Interviewer: The target is a polymerase nucleotidyl transferase domain-containing protein from Hyphomicrobiales: MRRDELIEGILAEADAIRALGATALYIFGSRARDEARDDSDLDAYVDVAPERFGLVELVRLEDLLKSALQIEVQLSTRDALHPRLRARIEREAVRVL

The starting antibody Fv, numbered sequentially along each chain, is: VH: QVQLQESGPGLVKPSETLSLTCTVSGFFIGGPLDHWVRQAPGKGLEWLGVIFSSGRTFYNTPFTSRLTISVDTSKNQFSLKLSSVTAADTAVYYCARQDTSDDTHWGQGTLVTVSS VL: EIVLTQSPDFQSVTPKEKVTITCRASQSLGDNLHWYQQKPDQSPKLLIKHASPDESGIPSRFSGSGSGTDFTLTINSLEAEDAATYYCQQMMRNGATFGQGTKLEIK

In silico complex, binder last:
């Protein structure tokens, strides 16, 4: 799946994504660079409304994206990104929502 | 009703790997989050980690180098492996399943003693 | 890491007394704070989800309040069966933690 198709698929779920507590969604890694193999995971992270977003919401959002895009998804919150990698990931990330 | 049961050896030698399995029976809704928690004798609860239905894991920071949690969906089981154990790892180990309604169901717990 | 600090660690209590246990978080949790009861030789039991009263199967004398960093579990007329250890728990983005526990004993 090409990056533009991924972005369109994510945007089609924008209301459901926001309803789960995400305030922004970013993609990164090989799919964001349009360099992915067909079996590559989608790497993504979200900004969240902190008063409600926990592990259950993370799992639901990951499952939503996997179902919508029919690919494996590795989802994190921004503050869950590894500290040594966070700045690099943030620089390469493409904001979708 | 969901029921969980821990199983595995109750005695493990120092430096070896502690291995436990949780068997889940009964009806549940949605994609569960499966947790391992332990309690040293006379001490409080210590969260070890969680595995999602996708196979993704989160581990408590002190355990990231020693802990592996895995799931076997065909057997409705999830497992704990804790490597390089010492006497400090002696505890009652609980498995727990959190469902999509945020209810959490606990096993009875199993004592694992680390001793020569 | 999110640290939960409970107060008090231990309290000797009289039946019918109102008992208050507090939990303070090192970071804001919104309402993502849960309370567990553990009786001797038993598994923990969930009492309160998301800092608010749980209507399902929990005696009405238990209530929870708070948001952000300061949370309270209240027992509004203690019964002898409420002698137990109580834990607060958070389960935010990177995993979970428990408070150190509050043990209640009957005088």
């Amino acid at each position: 799946m090409r990056r533009d198709e991924l972005i369109e698929g994510i945007l089609a779920e924008a209301d459901a994504i926001r309803a789960l507590g995400a305030t922004a969604l970013y993609i990164f890694g090989s799919r964001a660079r349009d360099e992915a193999r067909d079996d590559s995971d989608l790497d993504a992270y979200v900004d969240v409304a902190p008063e409600r977003f926990g592990l259950v919401e993370l799992v639901r959002l990951e499952d939503l994206l996997k179902s919508a895009l029919q690919i494996e998804v590795q989802l994190s919150t921004r503050d869950a990104l590894h500290p040594r990698l966070r700045a690099r990931i943030e620089r390469e990330a493409v904001r979708v929502l | 009703q969901v029921q969980l049961q821990e199983s595995g050896p109750g005695l493990v030698k120092p430096s070896e790997t502690l291995s436990l399995t949780c068997t889940v029976s009964g009806f549940f809704i949605g994609g569960p989050l499966d947790h391992w928690v332990r309690q040293a004798p006379g001490k409080g609860l210590e969260w070890l980690g969680v595995i999602f239905s996708s196979g993704r894991t989160f581990y408590n920071t002190p355990f990231t180098s020693r802990l592996t949690i895995s799931v076997d969906t065909s057997k409705n089981q999830f497992s704990l492996k804790l490597s390089s154990v010492t006497a400090a790892d002696t505890a009652v180990y609980y498995c727990a399943r959190q469902d999509t309604s945020d209810d959490t169901h606990w096993g009875q717990g199993t004592l694992v003693t680390v001793s020569s | 890491e999110i640290v939960l600090t409970q107060s008090p660690d231990f309290q000797s209590v009289t039946p019918k007394e109102k008992v208050t246990i507090t939990c303070r978080a090192s970071q804001s949790l919104g309402d993502n704070l849960h309370w567990y009861q553990q009786k001797p030789d038993q598994s923990p039991k969930l009492l309160i989800k998301h800092a608010s009263p749980d209507e399902s199967g929990i005696p009405s004398r238990f209530s929870g309040s708070g948001s952000g960093t300061d949370f309270t579990l209240t027992i509004n007329s203690l019964e002898a069966e409420d002698a137990a250890t109580y834990y607060c728990q958070q389960m935010m983005r990177n995993g979970a933690t428990f408070g150190q526990g509050t043990k209640l004993e009957i005088k």

Designer: All structures and outcomes here are computed rather than measured, so real binding may differ.

Interviewer: VH Phe58 rests on target Leu55. VL Leu29 grazes target Glu51, while VL Asp31 hydrogen-bonds to that residue's backbone and salt-bridges target Arg52. What is the expected affinity change for VH F58L with VL L29W and D31E?

Designer: A decrease. No reliable complex emerges, so contacts cannot explain it. The starting design remains our reference.

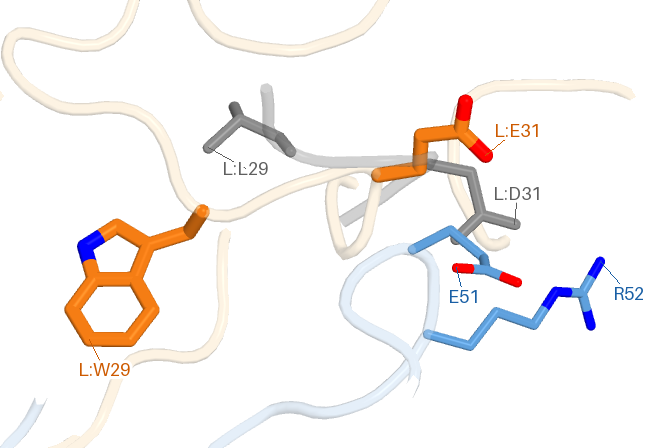
VL D31E and L29W beside target Glu51 and Arg52, with old side chains gray, new ones orange and target residues blue. The close-ups each come from a single predicted structure, whose polar contacts are dashed; the description keeps to bonds found in a majority of the models.

Interviewer: VH Arg56 salt-bridges target Glu62 and hydrogen-bonds to target Leu75's backbone; VH Asp103 has no steady contact. If I introduce VH R56T and D103F, does predicted binding go down?

Designer: Yes, it drops. The pose is uncertain, and neither mutation can be blamed individually.

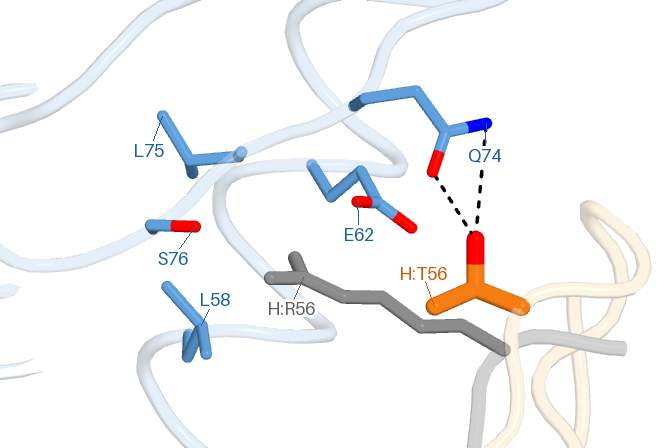
VH R56T near target Glu62, Gln74 and Leu75.

Interviewer: VH Ser101 brushes target Arg60, and VL Asp31 holds target Glu51 and Arg52. Is VH S101R with VL D31F likely to gain or lose affinity?

Designer: Likely neither, so the reference stays. VH Arg101 remains peripheral. VL Phe31 keeps the backbone bond and lies against target Glu51, perhaps offsetting the lost salt bridge.

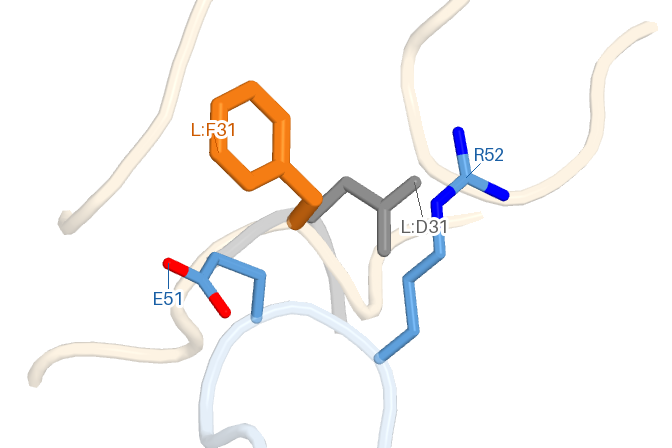
VL D31F beside target Glu51 and Arg52.

Interviewer: VL Met91 sits against target Leu55, which VL Gly95 only skims. What's the binding outcome of VL M91E and G95T?

Designer: A predicted improvement, making this variant the reference. Both new residues touch the target only lightly. VH Val50 replaces VH Phe58 against target Leu55, and VH Arg56 gains a hydrogen bond to target Gln74. The interface may settle differently, though neither mutation's own contacts explain the gain.

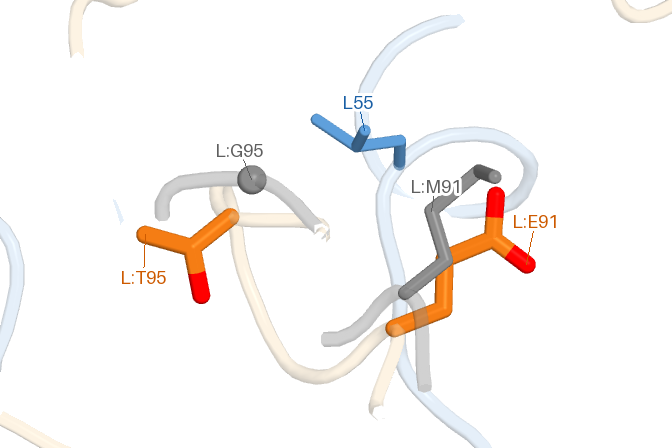
VL M91E and G95T around target Leu55.

Interviewer: VH Phe52 contacts target Leu55, Leu58 and Val59. What affinity change is expected for VH F52L?

Designer: An increase, and it carries forward. VH Leu52 keeps only target Val59, and VH Arg56 releases target Gln74, but VH Phe58 returns to target Leu55. A smaller hydrophobic side chain may let that neighboring ring fit against the helix.

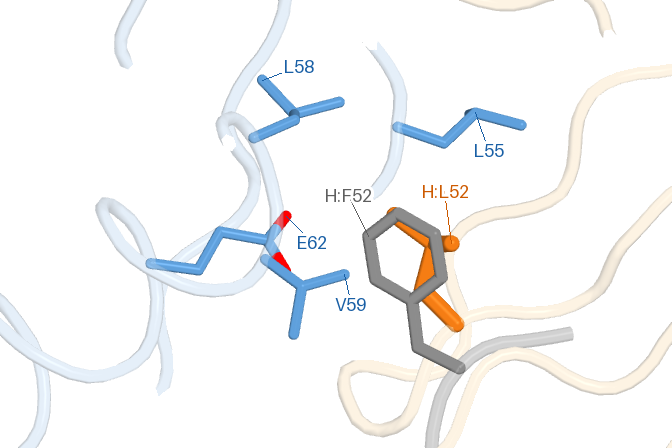
VH F52L facing target Leu55, Leu58 and Val59.

Interviewer: VH Asp99 grazes target Val56, and VL Asp31 pairs with target Arg52. With VH D99Y and VL D31Y, does binding go down?

Designer: Yes, it is predicted to drop. VH Tyr99 still hardly reaches the target, while VL Tyr31 trades the salt bridge for packing and a backbone bond with target Glu51. The cost may lie elsewhere: VH Ser54 loses its hydrogen bond to target Glu62, and VL Arg93 lets go of target Val48 and Phe53.

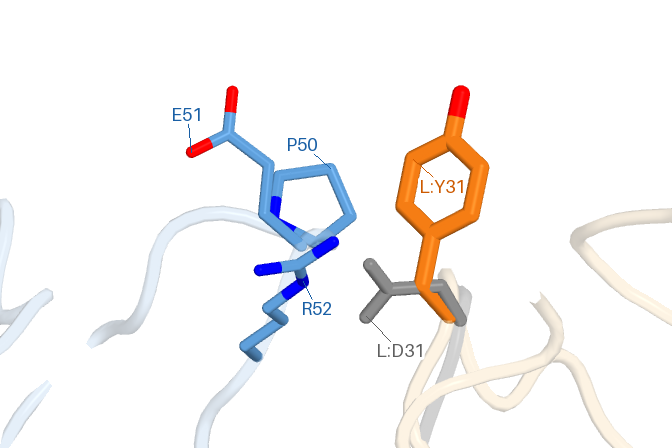
VL D31Y near target Glu51 and Arg52, with the old binder laid onto the new pose.

Interviewer: VH Phe58 covers target Leu55 and Leu58, and those two aspartates keep their reference contacts. Is VH F58V and D99F with VL D31Q likely to gain or lose affinity?

Designer: Likely to lose a great deal. Shrinking VH Phe58 could remove useful packing, but without a dependable pose that is conjecture.

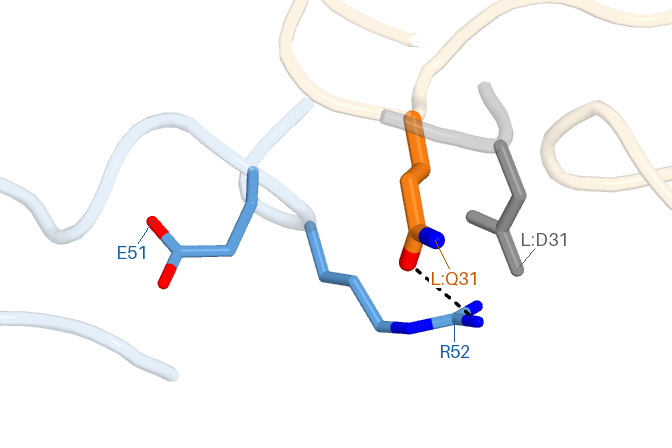
VL D31Q beside target Glu51 and Arg52.

Interviewer: VH Asp99 and Asp102 skim target Val56. VL Arg93 touches target Val48, salt-bridges target Asp79 and makes backbone bonds with target Phe53 and Leu55. What's the binding outcome of VH D99F and D102F with VL R93N?

Designer: A predicted reduction. VH Phe102 gains packing against target Val56, but VL Asn93 merely brushes target Asp79. Losing the long, positive anchor probably outweighs the added hydrophobic contact.

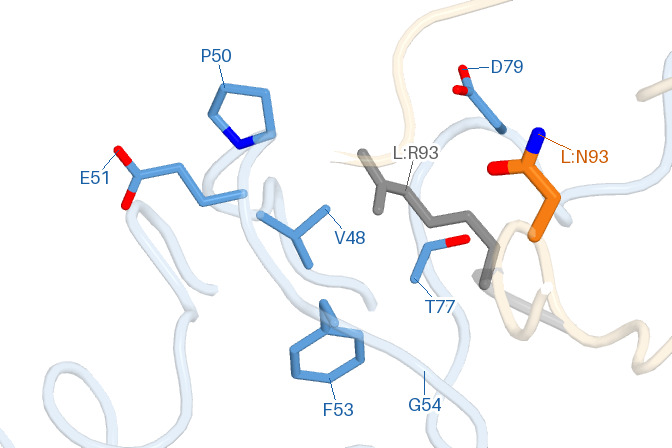
VL R93N among target Val48, Phe53 and Asp79.

Interviewer: VH Ser54 and Arg56 hydrogen-bond to target Glu62 and Ser76 respectively, and VH Phe58 covers the two target leucines. What is the expected affinity change for VH S54D, R56E and F58L?

Designer: A large decrease, with no trustworthy pose. Two new negative charges near target Glu62 could be repelled, though losing the ring may also matter.

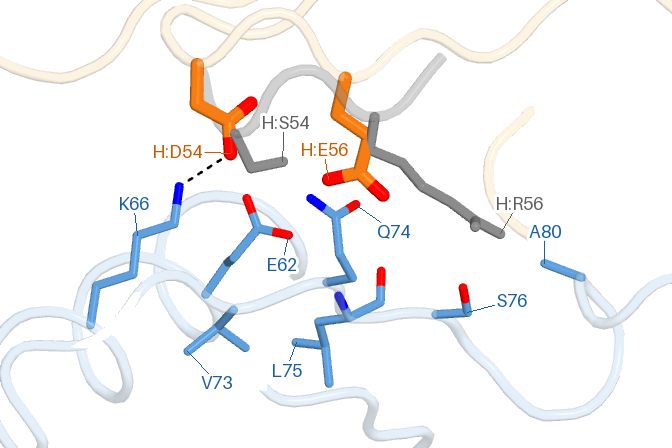
VH R56E and S54D near target Glu62 and Ser76.

Interviewer: VH Leu33 spans target Leu55, Val56 and Val59, while VH Ser101 grazes target Arg60. If I introduce VH L33V and S101A, does binding go down?

Designer: Yes, modelled binding drops. VH Val33 misses target Val56, and VH Ala101 has no stable contact. Although VH Phe58 picks up target Ala80, valine may be too short to cover this hydrophobic patch.

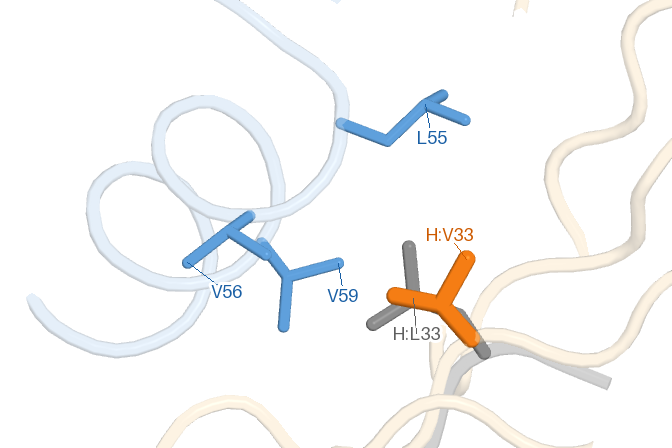
VH L33V facing target Leu55, Val56 and Val59.

Interviewer: VH Thr100 nestles against target Val59 and Arg60, its backbone hydrogen-bonding to the latter. Is VH T100R likely to gain or lose affinity?

Designer: Likely to lose a lot. The arginine keeps the backbone bond and adds a salt bridge to target Asp63, but gives up threonine's packing. A compact fit seems worth more here than a charge pair.

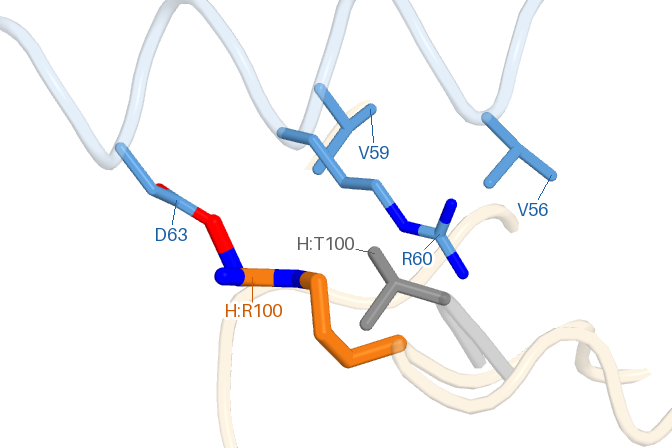
VH T100R beside target Val59, Arg60 and Asp63.

Interviewer: VL Asn94 lightly touches target Leu55 and Ala80. What's the binding outcome of VL N94D?

Designer: No meaningful shift is predicted, so the reference stands. VL Asp94 settles against target Ala80, perhaps balancing packing lost elsewhere on target Val48 and Val56.

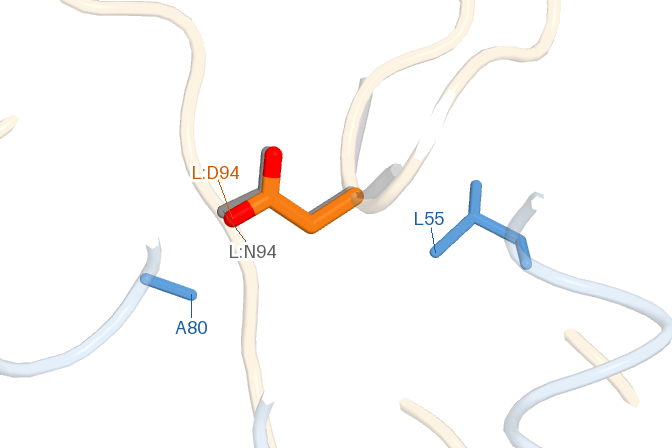
VL N94D near target Leu55 and Ala80.

Interviewer: VH Arg56 hydrogen-bonds to target Ser76, and VL Asn32 skims target Arg52 and Gly54. What affinity change is expected for VH R56T with VL N32F?

Designer: A large increase, giving a new reference. VL Phe32 lies across target Glu51 through Gly54, plus Glu57, while VH Thr56 hydrogen-bonds to target Glu62. The gain comes despite VL Asp31 losing its salt bridge. The ring plausibly fills underused space along the target loop, but neither mutation is isolated, and VH R56T also appears in an earlier losing variant.

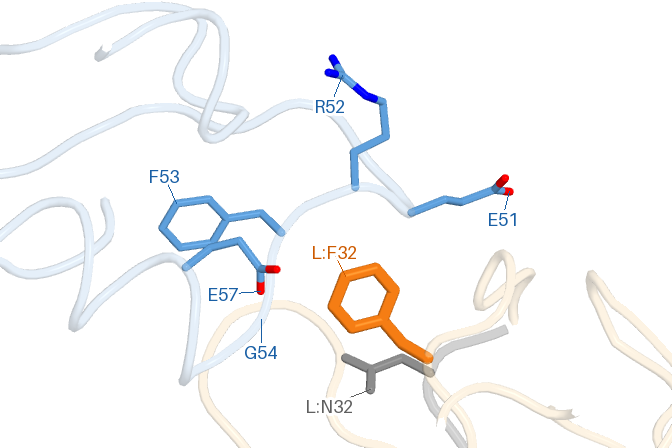
VL N32F against target Glu51, Arg52, Phe53, Gly54 and Glu57.

Interviewer: VH Ser54 hydrogen-bonds to target Glu62, and VL Ser28 to target Glu51. VL Arg93 holds target Val48, Phe53 and Asp79. With VH S54D plus VL S28R and R93K, does binding go down?

Designer: Yes, in the prediction it drops. VL Arg28 salt-bridges target Glu51, and VL Lys93 keeps the bridge to target Asp79. However, VH Asp54 sits against target Glu62, suggesting repulsion, and VL Asn94 loses its hydrogen bonds to the target.

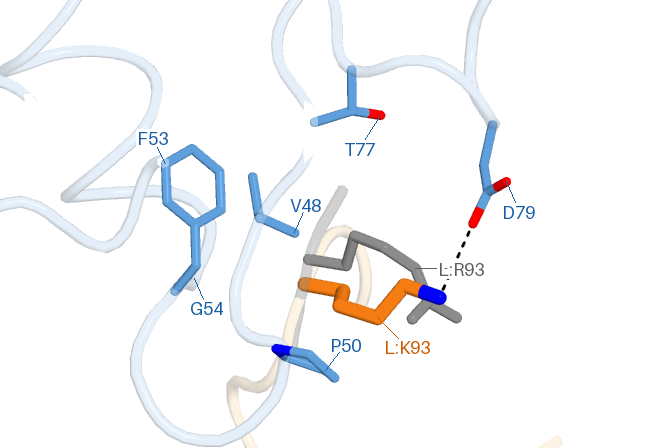
VL R93K among target Pro50, Phe53 and Asp79.

Interviewer: In the reference, VL Ser28 and Arg93 have those same starting contacts, and VL Asn94 hydrogen-bonds to target Thr77 and Asp79. Is the VL S28R, R93K and N94T variant likely to gain or lose affinity?

Designer: Likely to gain, and all three are kept. VL Arg28 and Lys93 salt-bridge target Glu51 and Asp79 respectively, VL Thr94 rests on target Thr77 and Ala80, and VL Gly30's backbone bonds to target Glu51. Matching charges and added packing probably help. The contrast with the previous variant could reflect keeping VH Ser54, adding VL Thr94, or both.

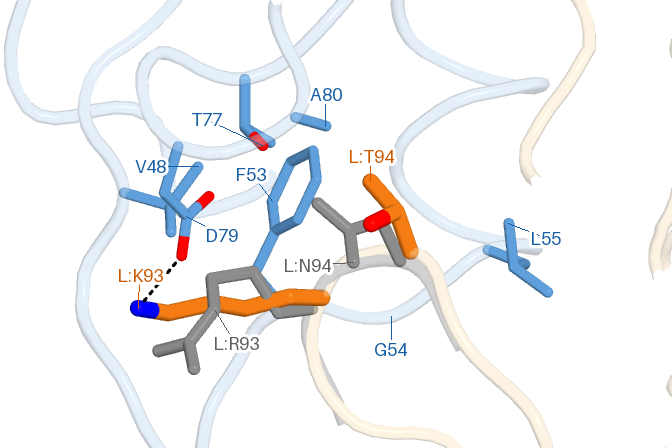
VL R93K and N94T near target Val48, Thr77, Asp79 and Ala80.

Interviewer: Which design is best overall?

Designer: That variant, predicted to bind far better than the start. It carries VH F52L and R56T with VL S28R, N32F, M91E, R93K, N94T and G95T: VH: QVQLQESGPGLVKPSETLSLTCTVSGFFIGGPLDHWVRQAPGKGLEWLGVILSSGTTFYNTPFTSRLTISVDTSKNQFSLKLSSVTAADTAVYYCARQDTSDDTHWGQGTLVTVSS VL: EIVLTQSPDFQSVTPKEKVTITCRASQRLGDFLHWYQQKPDQSPKLLIKHASPDESGIPSRFSGSGSGTDFTLTINSLEAEDAATYYCQQEMKTTATFGQGTKLEIK

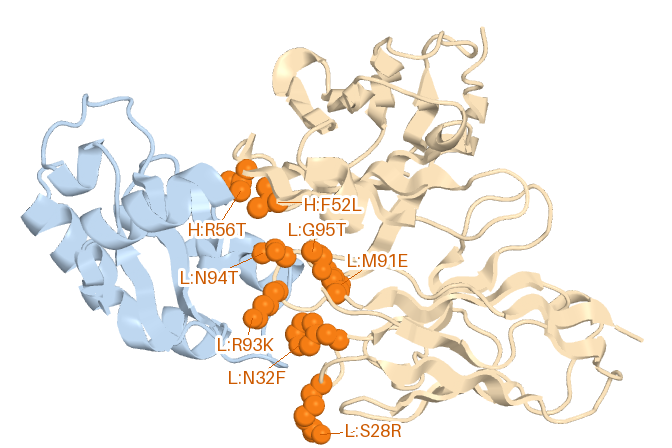
The final complex, with the target pale blue, the binder pale orange and side chains differing from the start as orange spheres.

Interviewer: What does this target want from a binder?

Designer: The predictions favor hydrophobic cover for the target helix bearing Leu55, Val56, Leu58 and Val59: leucines at VH 33 and 52, valine at VH 50, phenylalanine at VH 58 and compact threonine at VH 100. Small hydroxyl side chains at VH 54 and 56 suit target Glu62.

They also favor an aromatic ring at VL 32 along the target loop, long positive side chains at VL 28 and 93 facing target Glu51 and Asp79, and threonine at VL 94. They disfavor arginine at VH 100 and, judging only from combined mutations, acidic residues near target Glu62 or short replacements at VH 33, VH 58 and VL 93.